Student: A tyrosine sits on a helix of this target, the DUF1327 domain-containing protein from Enterobacteriaceae, between a hydrophobic patch and a loop with exposed backbone. What does a site like that want from a binder?

The target sequence is: MNLQALKQALKPKLNETKIDGFTVYIHRPSIKDASNCTTLEAVLVYCVKDENGKPIFALEDDNDLINVSEIDQVLANEIYIKVLALISTEDEVDSTEKK

The starting design, a 90-residue minibinder, is: SEAEARRQAYIQMGMLFAQTQFMHTMFMNFRKEYRAEGGKNKRLERMMRQLKTIMKRFLKQHERLLKKHPGEEQKEQFKIMKEALAEVLQ

Co-folded model of the target and the binder:
Amino acid sequence: MNLQALKQALKPKLNETKIDGFTVYIHRPSIKDASNCTTLEAVLVYCVKDENGKPIFALEDDNDLINVSEIDQVLANEIYIKVLALISTEDEVDSTEKK
Amino acid sequence: SEAEARRQAYIQMGMLFAQTQFMHTMFMNFRKEYRAEGGKNKRLERMMRQLKTIMKRFLKQHERLLKKHPGEEQKEQFKIMKEALAEVLQ
């Protein structure tokens, strides 16, 4: 068994999305991160990645990451809503809403 | 295991609950701003509509998890989420 391939297959799937002309990658929180995703800021930190799967945002000042408190409120809200929309989408057929 | 499945479900239910409360606050702020601008801000209208949809789906997801993994704390979460949704729909 290729452990590295299995680890990649079990990671949250990155979903490409455009925000105001920029490309970011959103995903559902991992099991590890789910309990921490209680605010808008946490959602941006844990569920938004670059094309290499690396974080873009941080909760505090960081040399390599964008402090989430310093970004444009409109853009932050749009990213947040897109991530929550993704979380709200079910991966399996939901028969409770079918005719 | 059943115990691990229940633990993960409770974590998920807690996240859905916390984000619903934040969405409720965000919606109320958007609605206040939307009304102050005379009901003509299409971006706010779109975001409020998206929040309603997401809140409805979160409530359904929480309900399904709660039925499979009952819990007193989680019953209270569901009640609060339902009330938050009702408030945004009025």
């Amino acid at each position: 068994m290729n452990l590295q391939a299995l680890k990649q297959a079990l990671k949250p799937k990155l979903n490409e999305t455009k925000i105001d002309g920029f490309t970011v990658y959103i995903h559902r929180p991992s099991i590890k991160d789910a309990s921490n995703c209680t605010t808008l800021e946490a959602v941006l930190v844990y569920c938004v990645k670059d094309e290499n799967g690396k974080p873009i945002f941080a909760l505090e000042d960081d040399n390599d990451l964008i402090n989430v408190s310093e970004i444009d409120q409109v853009l932050a809200n749009e990213i947040y809503i897109k991530v929550l929309a993704l979380i709200s989408t079910e991966d399996e057929v939901d028969s409770t809403e079918k005719k | 295991s059943e115990a691990e499945a229940r633990r993960q479900a409770y974590i998920q239910m807690g996240m859905l609950f916390a984000q619903t409360q934040f969405m409720h606050t965000m919606f109320m702020n958007f609605r206040k701003e939307y009304r102050a601008e005379g009901g003509k801000n299409k971006r706010l209208e779109r975001m409020m509509r998206q929040l309603k949809t997401i809140m409805k789906r979160f409530l359904k997801q929480h309900e399904r998890l709660l039925k499979k993994h009952p819990g007193e704390e989680q019953k209270e979460q569901f009640k609060i989420m339902k009330e938050a949704l009702a408030e945004v729909l009025q």

Tutor: That tyrosine is target Y80. The binder's first helix lies against it and the target loop around C37 and T38, while its second helix follows target I81, L84 and S88. All the structures here are modeled, so every effect on binding is a prediction, not a measurement. Each round makes replacements in the working design, the best binder so far, and is compared with it.

Student: What happens with Q19->I + R57->S?

Tutor: The pair ranks lower. On the first helix, binder Q19 hydrogen-bonds to target Y80 and the C37 backbone, and rests against T38 and L84. Isoleucine keeps only the L84 contact, and binder I11 and M15 lose contacts too. On the second helix, S57 still touches target S88, so the lost polar links are the likelier cause.

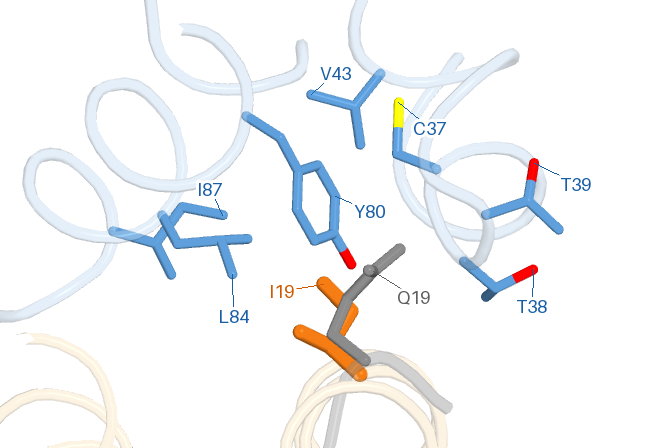
Q19->I near target C37, Y80 and L84, with the old side chain gray, the new one orange and target residues blue. Only one of the repeated predictions is pictured each time, with dashes for its possible hydrogen bonds; the discussion ignores those that don't recur across predictions.

Student: And Q12->Y?

Tutor: It is predicted to stabilize the complex and enters the working design. Q12, on the first helix, has no steady target contact, and tyrosine only grazes target I87. Binder Q19 also gains a hydrogen bond to the target's T39 backbone, so the benefit may be partly indirect.

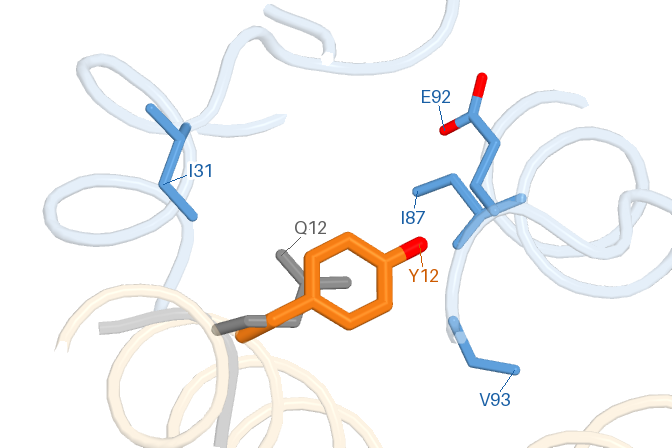
Q12->Y beside target I31, I87 and E92.

Student: How does Q19->V + L65->P fare?

Tutor: It ranks far lower. Valine touches target L84 but gives up the hydrogen bonds to C37, T39 and Y80. Binder position 65 has no steady target contact either way, though proline could disrupt the second helix. Either replacement may contribute.

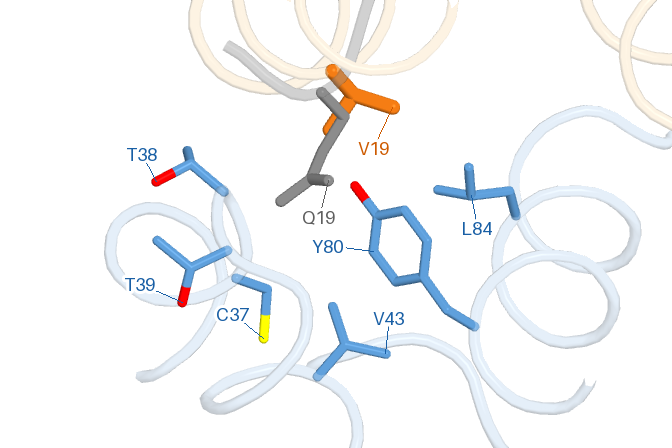
Q19->V among target C37, T39, Y80 and L84.

Student: What about M15->W + Q19->W?

Tutor: Together they are predicted to destabilize the complex. Binder M15 nestles against target P29, A34 and C37, whereas W15 meets A34 and S35. W19 still hydrogen-bonds to the target's C37 backbone and reaches I87, but loses Y80. Binder Q8 and I11 also lose contacts, suggesting that the bulky rings displace the first helix.

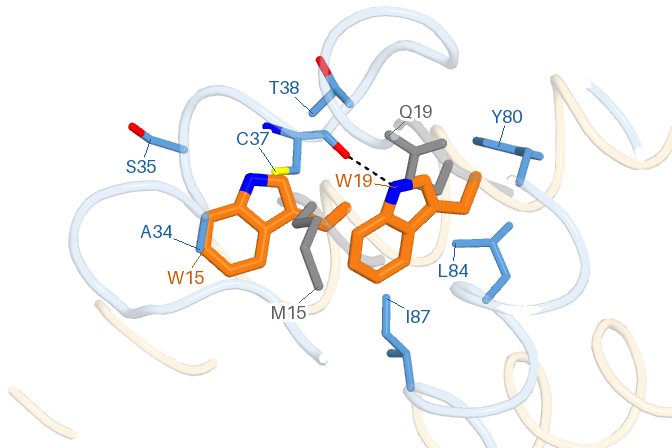
M15->W + Q19->W against target A34, C37, Y80 and L84.

Student: What does F58->Y do?

Tutor: The design ranks far lower. Either ring, projecting from the second helix, sits against target L84, I87 and S88. Y58 and binder Y12 gain hydrogen bonds to the target backbone, but binder Q61 loses its bonds to I87 and S88, and Q19 its bond to T39. Accommodating the hydroxyl seems to disturb a close fit.

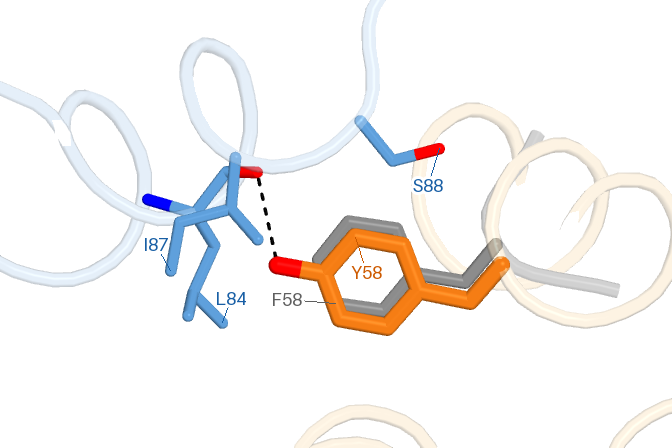
F58->Y beside target L84, I87 and S88.

Student: And Q19->N + E45->K?

Tutor: This pair ranks higher, and both join Y12 in the working design. Asparagine keeps the hydrogen bonds to target Y80 and the C37 backbone, and still touches L84, while letting go of T38 and T39. The shorter amide may bridge the gap with less flexibility to lose. Binder position 45, on the second helix, has no steady target contact before or after, but this round cannot divide the credit.

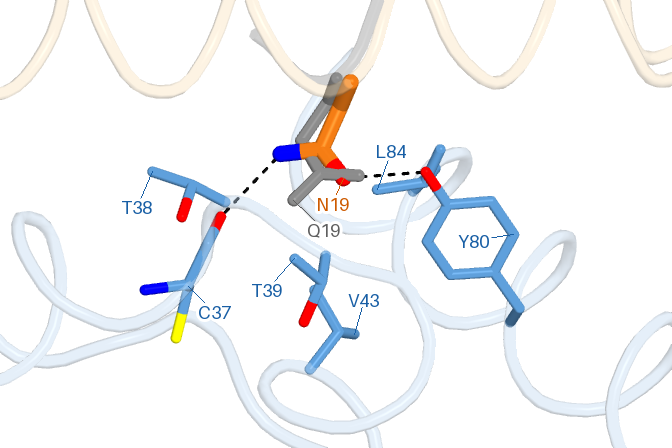
Q19->N among target C37, T38, Y80 and L84.

Student: What comes of Q50->E + R57->N?

Tutor: The ranking holds about level, so neither is kept. These second-helix positions retain their contacts with target I81 and S88, respectively. E50 adds a salt bridge to target K82, but that lysine also lies near binder R46, and repulsion may offset the gain.

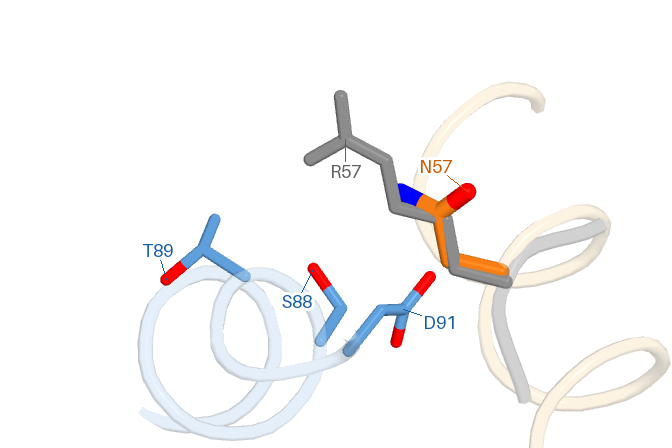
R57->N near target S88, T89 and D91.

Student: How about F22->R?

Tutor: It ranks about the same. F22, on the first helix, lies against target L40 and Y80, and arginine retains only Y80. Its long carbon stem may stand in for the ring, and the L40 contact appears dispensable.

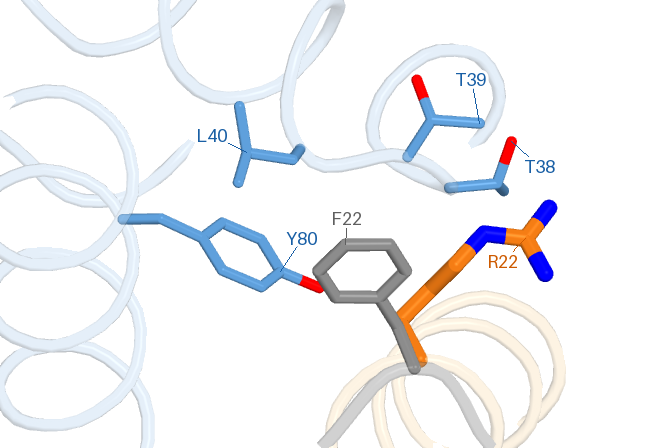
F22->R beside target L40 and Y80.

Student: Does R43->K matter?

Tutor: Predicted stability is essentially unchanged. On the second helix, R43 pairs with target D20 and E78 and touches V74. Lysine keeps only the E78 salt bridge, and binder R46 loses its own. Such pairs may be worth little because water competes for the charges.

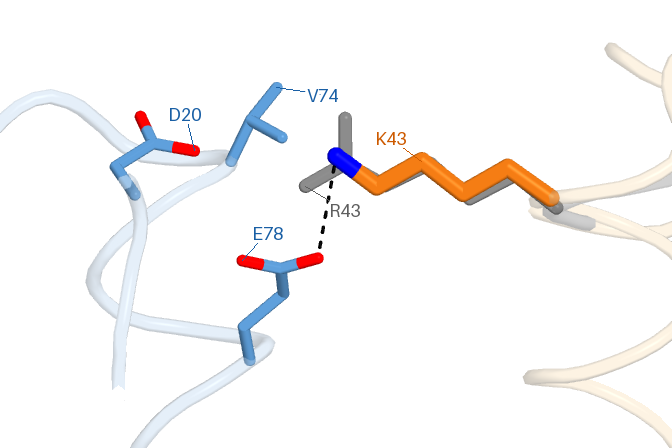
R43->K near target D20, V74 and E78.

Student: What about N19->V?

Tutor: It is predicted to destabilize the complex greatly. Valine touches target T38 and L84, but its side chain cannot hydrogen-bond to C37 or Y80, and binder F58 slips off L84. This replacement stands alone and barely changes size, so it points to the amide's polar bridge, although valine's branching is also less suited to a tight fit on a helix.

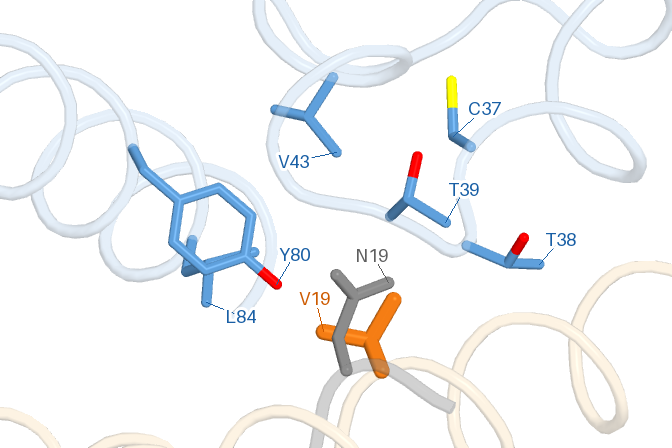
N19->V among target C37, T38, Y80 and L84.

Student: And Q61->M?

Tutor: The rank hardly moves. Q61, on the second helix, hydrogen-bonds to the backbone of target I87 and S88, while methionine simply leans on S88. Nonpolar contact may compensate, which suggests that losing these bonds is not the whole explanation for F58->Y.

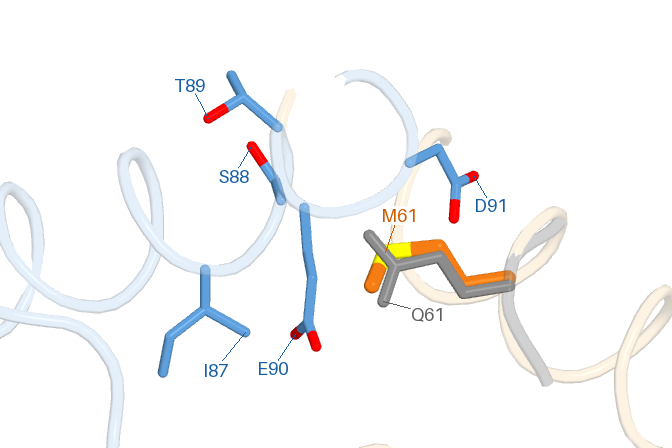
Q61->M beside target I87 and S88.

Student: How does Y12->M + F22->T compare?

Tutor: It comes out about even. In the current working design, Y12 hydrogen-bonds to target E90, whereas methionine has no steady contact. T22 keeps target Y80 and loses L40. Binder M15 and Q61 pick up contacts with target I87 and S88, respectively, perhaps balancing the losses.

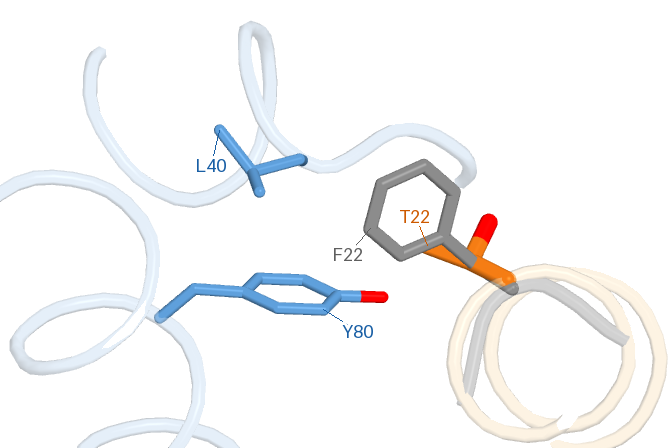
F22->T near target L40 and Y80.

Student: What happens with I54->Y + Q61->G?

Tutor: That variant ranks far lower. I54, on the second helix, covers target L84 and A85, while tyrosine shifts to A85 and S88. Glycine removes position 61's contacts and may loosen the helix, and binder R46 loses its salt bridge to target E78. Both replacements are plausible causes, and neither is tested alone.

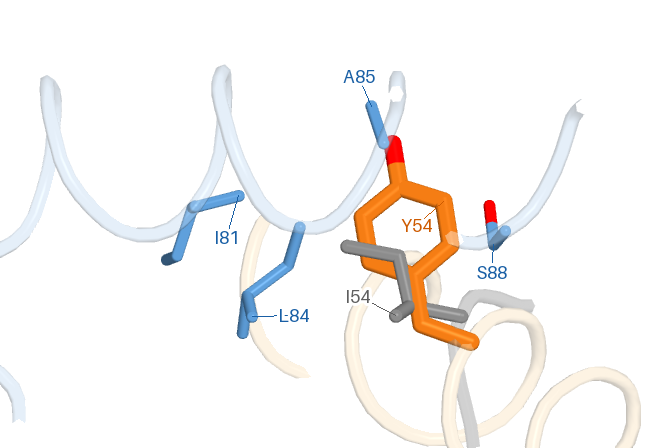
I54->Y against target I81, L84, A85 and S88.

Student: And Q8->Y + M15->Y?

Tutor: These are predicted to destabilize the complex substantially. Position 8, early in the first helix, touches target I31 either way. Y15 keeps target P29 and C37 but loses A34. On the second helix, F58 and Q61 lose their links to target I87, although R57 gains a hydrogen bond to S88 and R64 a salt bridge to D94. The added bulk may shift how the binder sits, but neither ring can be singled out.

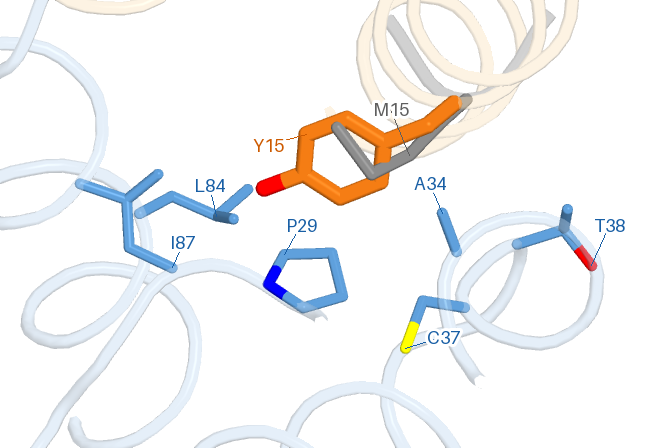
M15->Y among target P29, A34 and C37.

Student: What does R64->K change?

Tutor: The ranking stays much the same. R64, on the second helix, forms a salt bridge with target D91, and lysine finds no steady partner. This peripheral charge pair seems to contribute little.

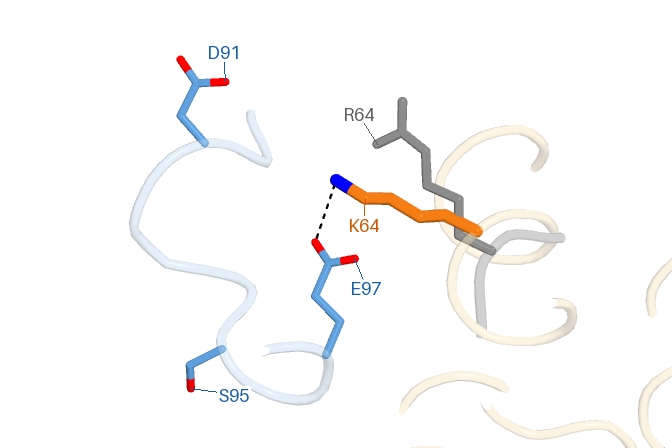
R64->K near target D91, S95 and E97.

Student: How does F22->Y do?

Tutor: It is predicted to be about neutral. Tyrosine preserves the contacts with target L40 and Y80, so there is apparently room for a hydroxyl here, unlike at binder position 58.

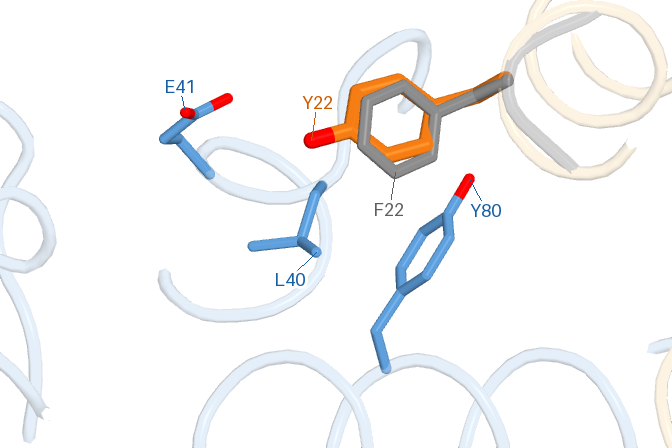
F22->Y beside target L40, E41 and Y80.

Student: And F22->Y + F30->M?

Tutor: The pair ranks alongside the working design. Y22 now reaches target T39 as well. Farther along the first helix, F30 only brushes target N77 and I81, while methionine settles against N77, as does binder M47. The extra contact brings no evident predicted benefit.

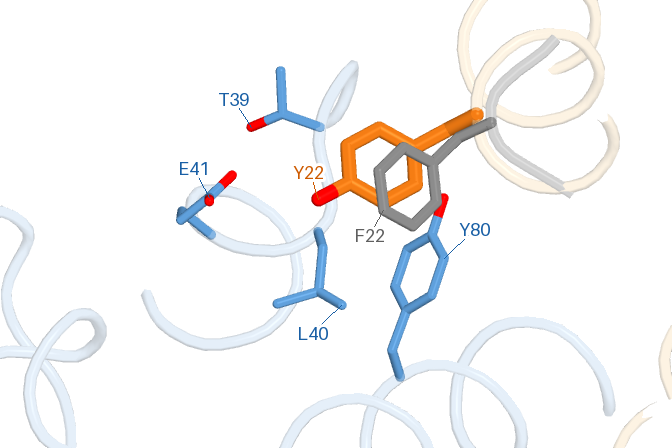
F22->Y near target T39, L40 and Y80.

Student: What about Q50->E + Q61->M?

Tutor: There is no clear change in rank. E50 stays against target I81, this time without a salt bridge, and M61 trades backbone hydrogen bonds for nonpolar contact with target I87 and S88. Binder M15 gains target I87 and M47 gains N77, so the exchanges may roughly cancel.

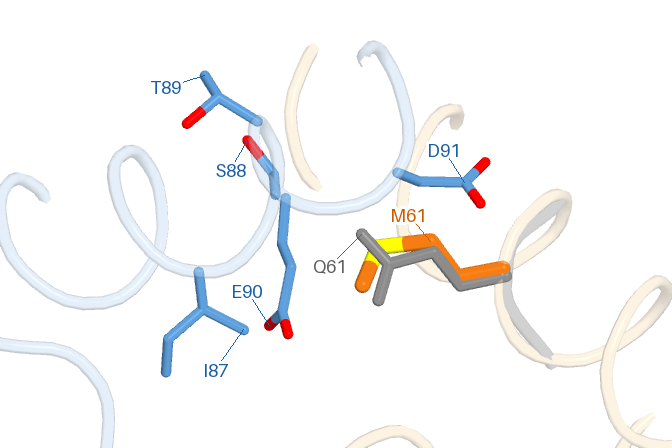
Q61->M among target I87, S88 and E90.

Student: And F78->L in the binder?

Tutor: It leaves the ranking about where it is. This position lies on the third helix, and neither side chain makes steady contact with the target, which fits the neutral result.

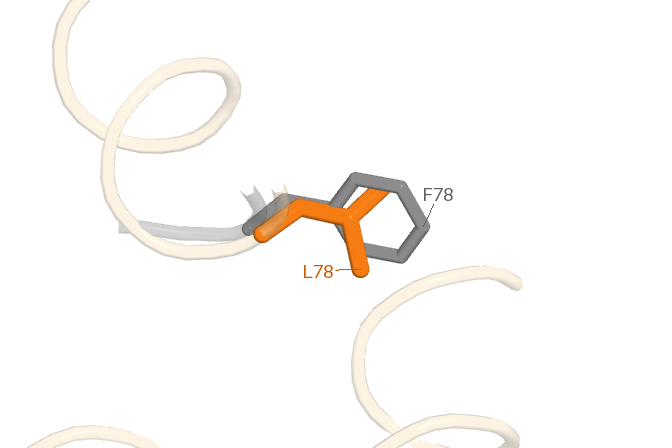
Binder F78->L, with no target residue close enough to be drawn.

Student: Which design ranks highest overall?

Tutor: The one carrying Q12->Y + Q19->N + E45->K. It ranks far higher than the start, and its interface is predicted with confidence.

Its sequence is: SEAEARRQAYIYMGMLFANTQFMHTMFMNFRKEYRAEGGKNKRLKRMMRQLKTIMKRFLKQHERLLKKHPGEEQKEQFKIMKEALAEVLQ

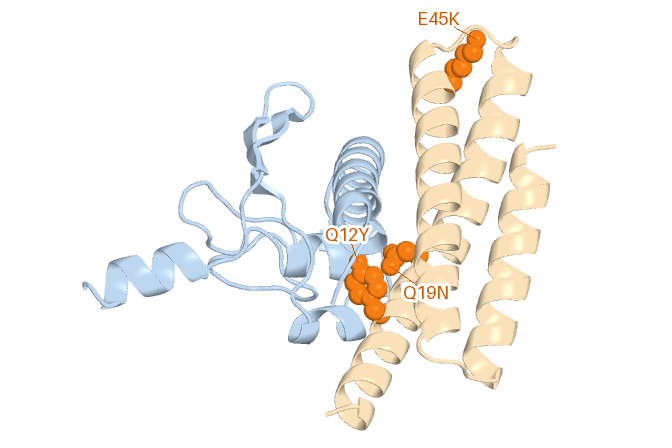
The whole final complex, with the target pale blue, the binder pale orange and the side chains that differ from the start as orange spheres.

Student: So what does this target want from a binder?

Tutor: The predictions favor an amide at binder position 19, bridging the target's C37 backbone and Y80. Asparagine is in the top design, and glutamine makes the same bridge. Every variant with a hydrophobic residue there ranks lower, though only valine is tested alone.

Around that bridge, they favor closely fitting nonpolar side chains: binder M15 against target P29, A34 and C37, I54 against L84 and A85, and F58 against L84, I87 and S88. Tyrosine is preferred to glutamine at binder position 12, although methionine there ranks similarly when paired with T22. Binder positions 22, 30, 43, 50, 57 and 64 each tolerate some change, and 61 accepts glutamine or methionine. Peripheral salt bridges come and go with little predicted effect.

The clearest things to avoid are valine at 19 and tyrosine at 58. From paired replacements only, the predictions also caution against large aromatics at 15 or 54, and against glycine or proline in the second helix.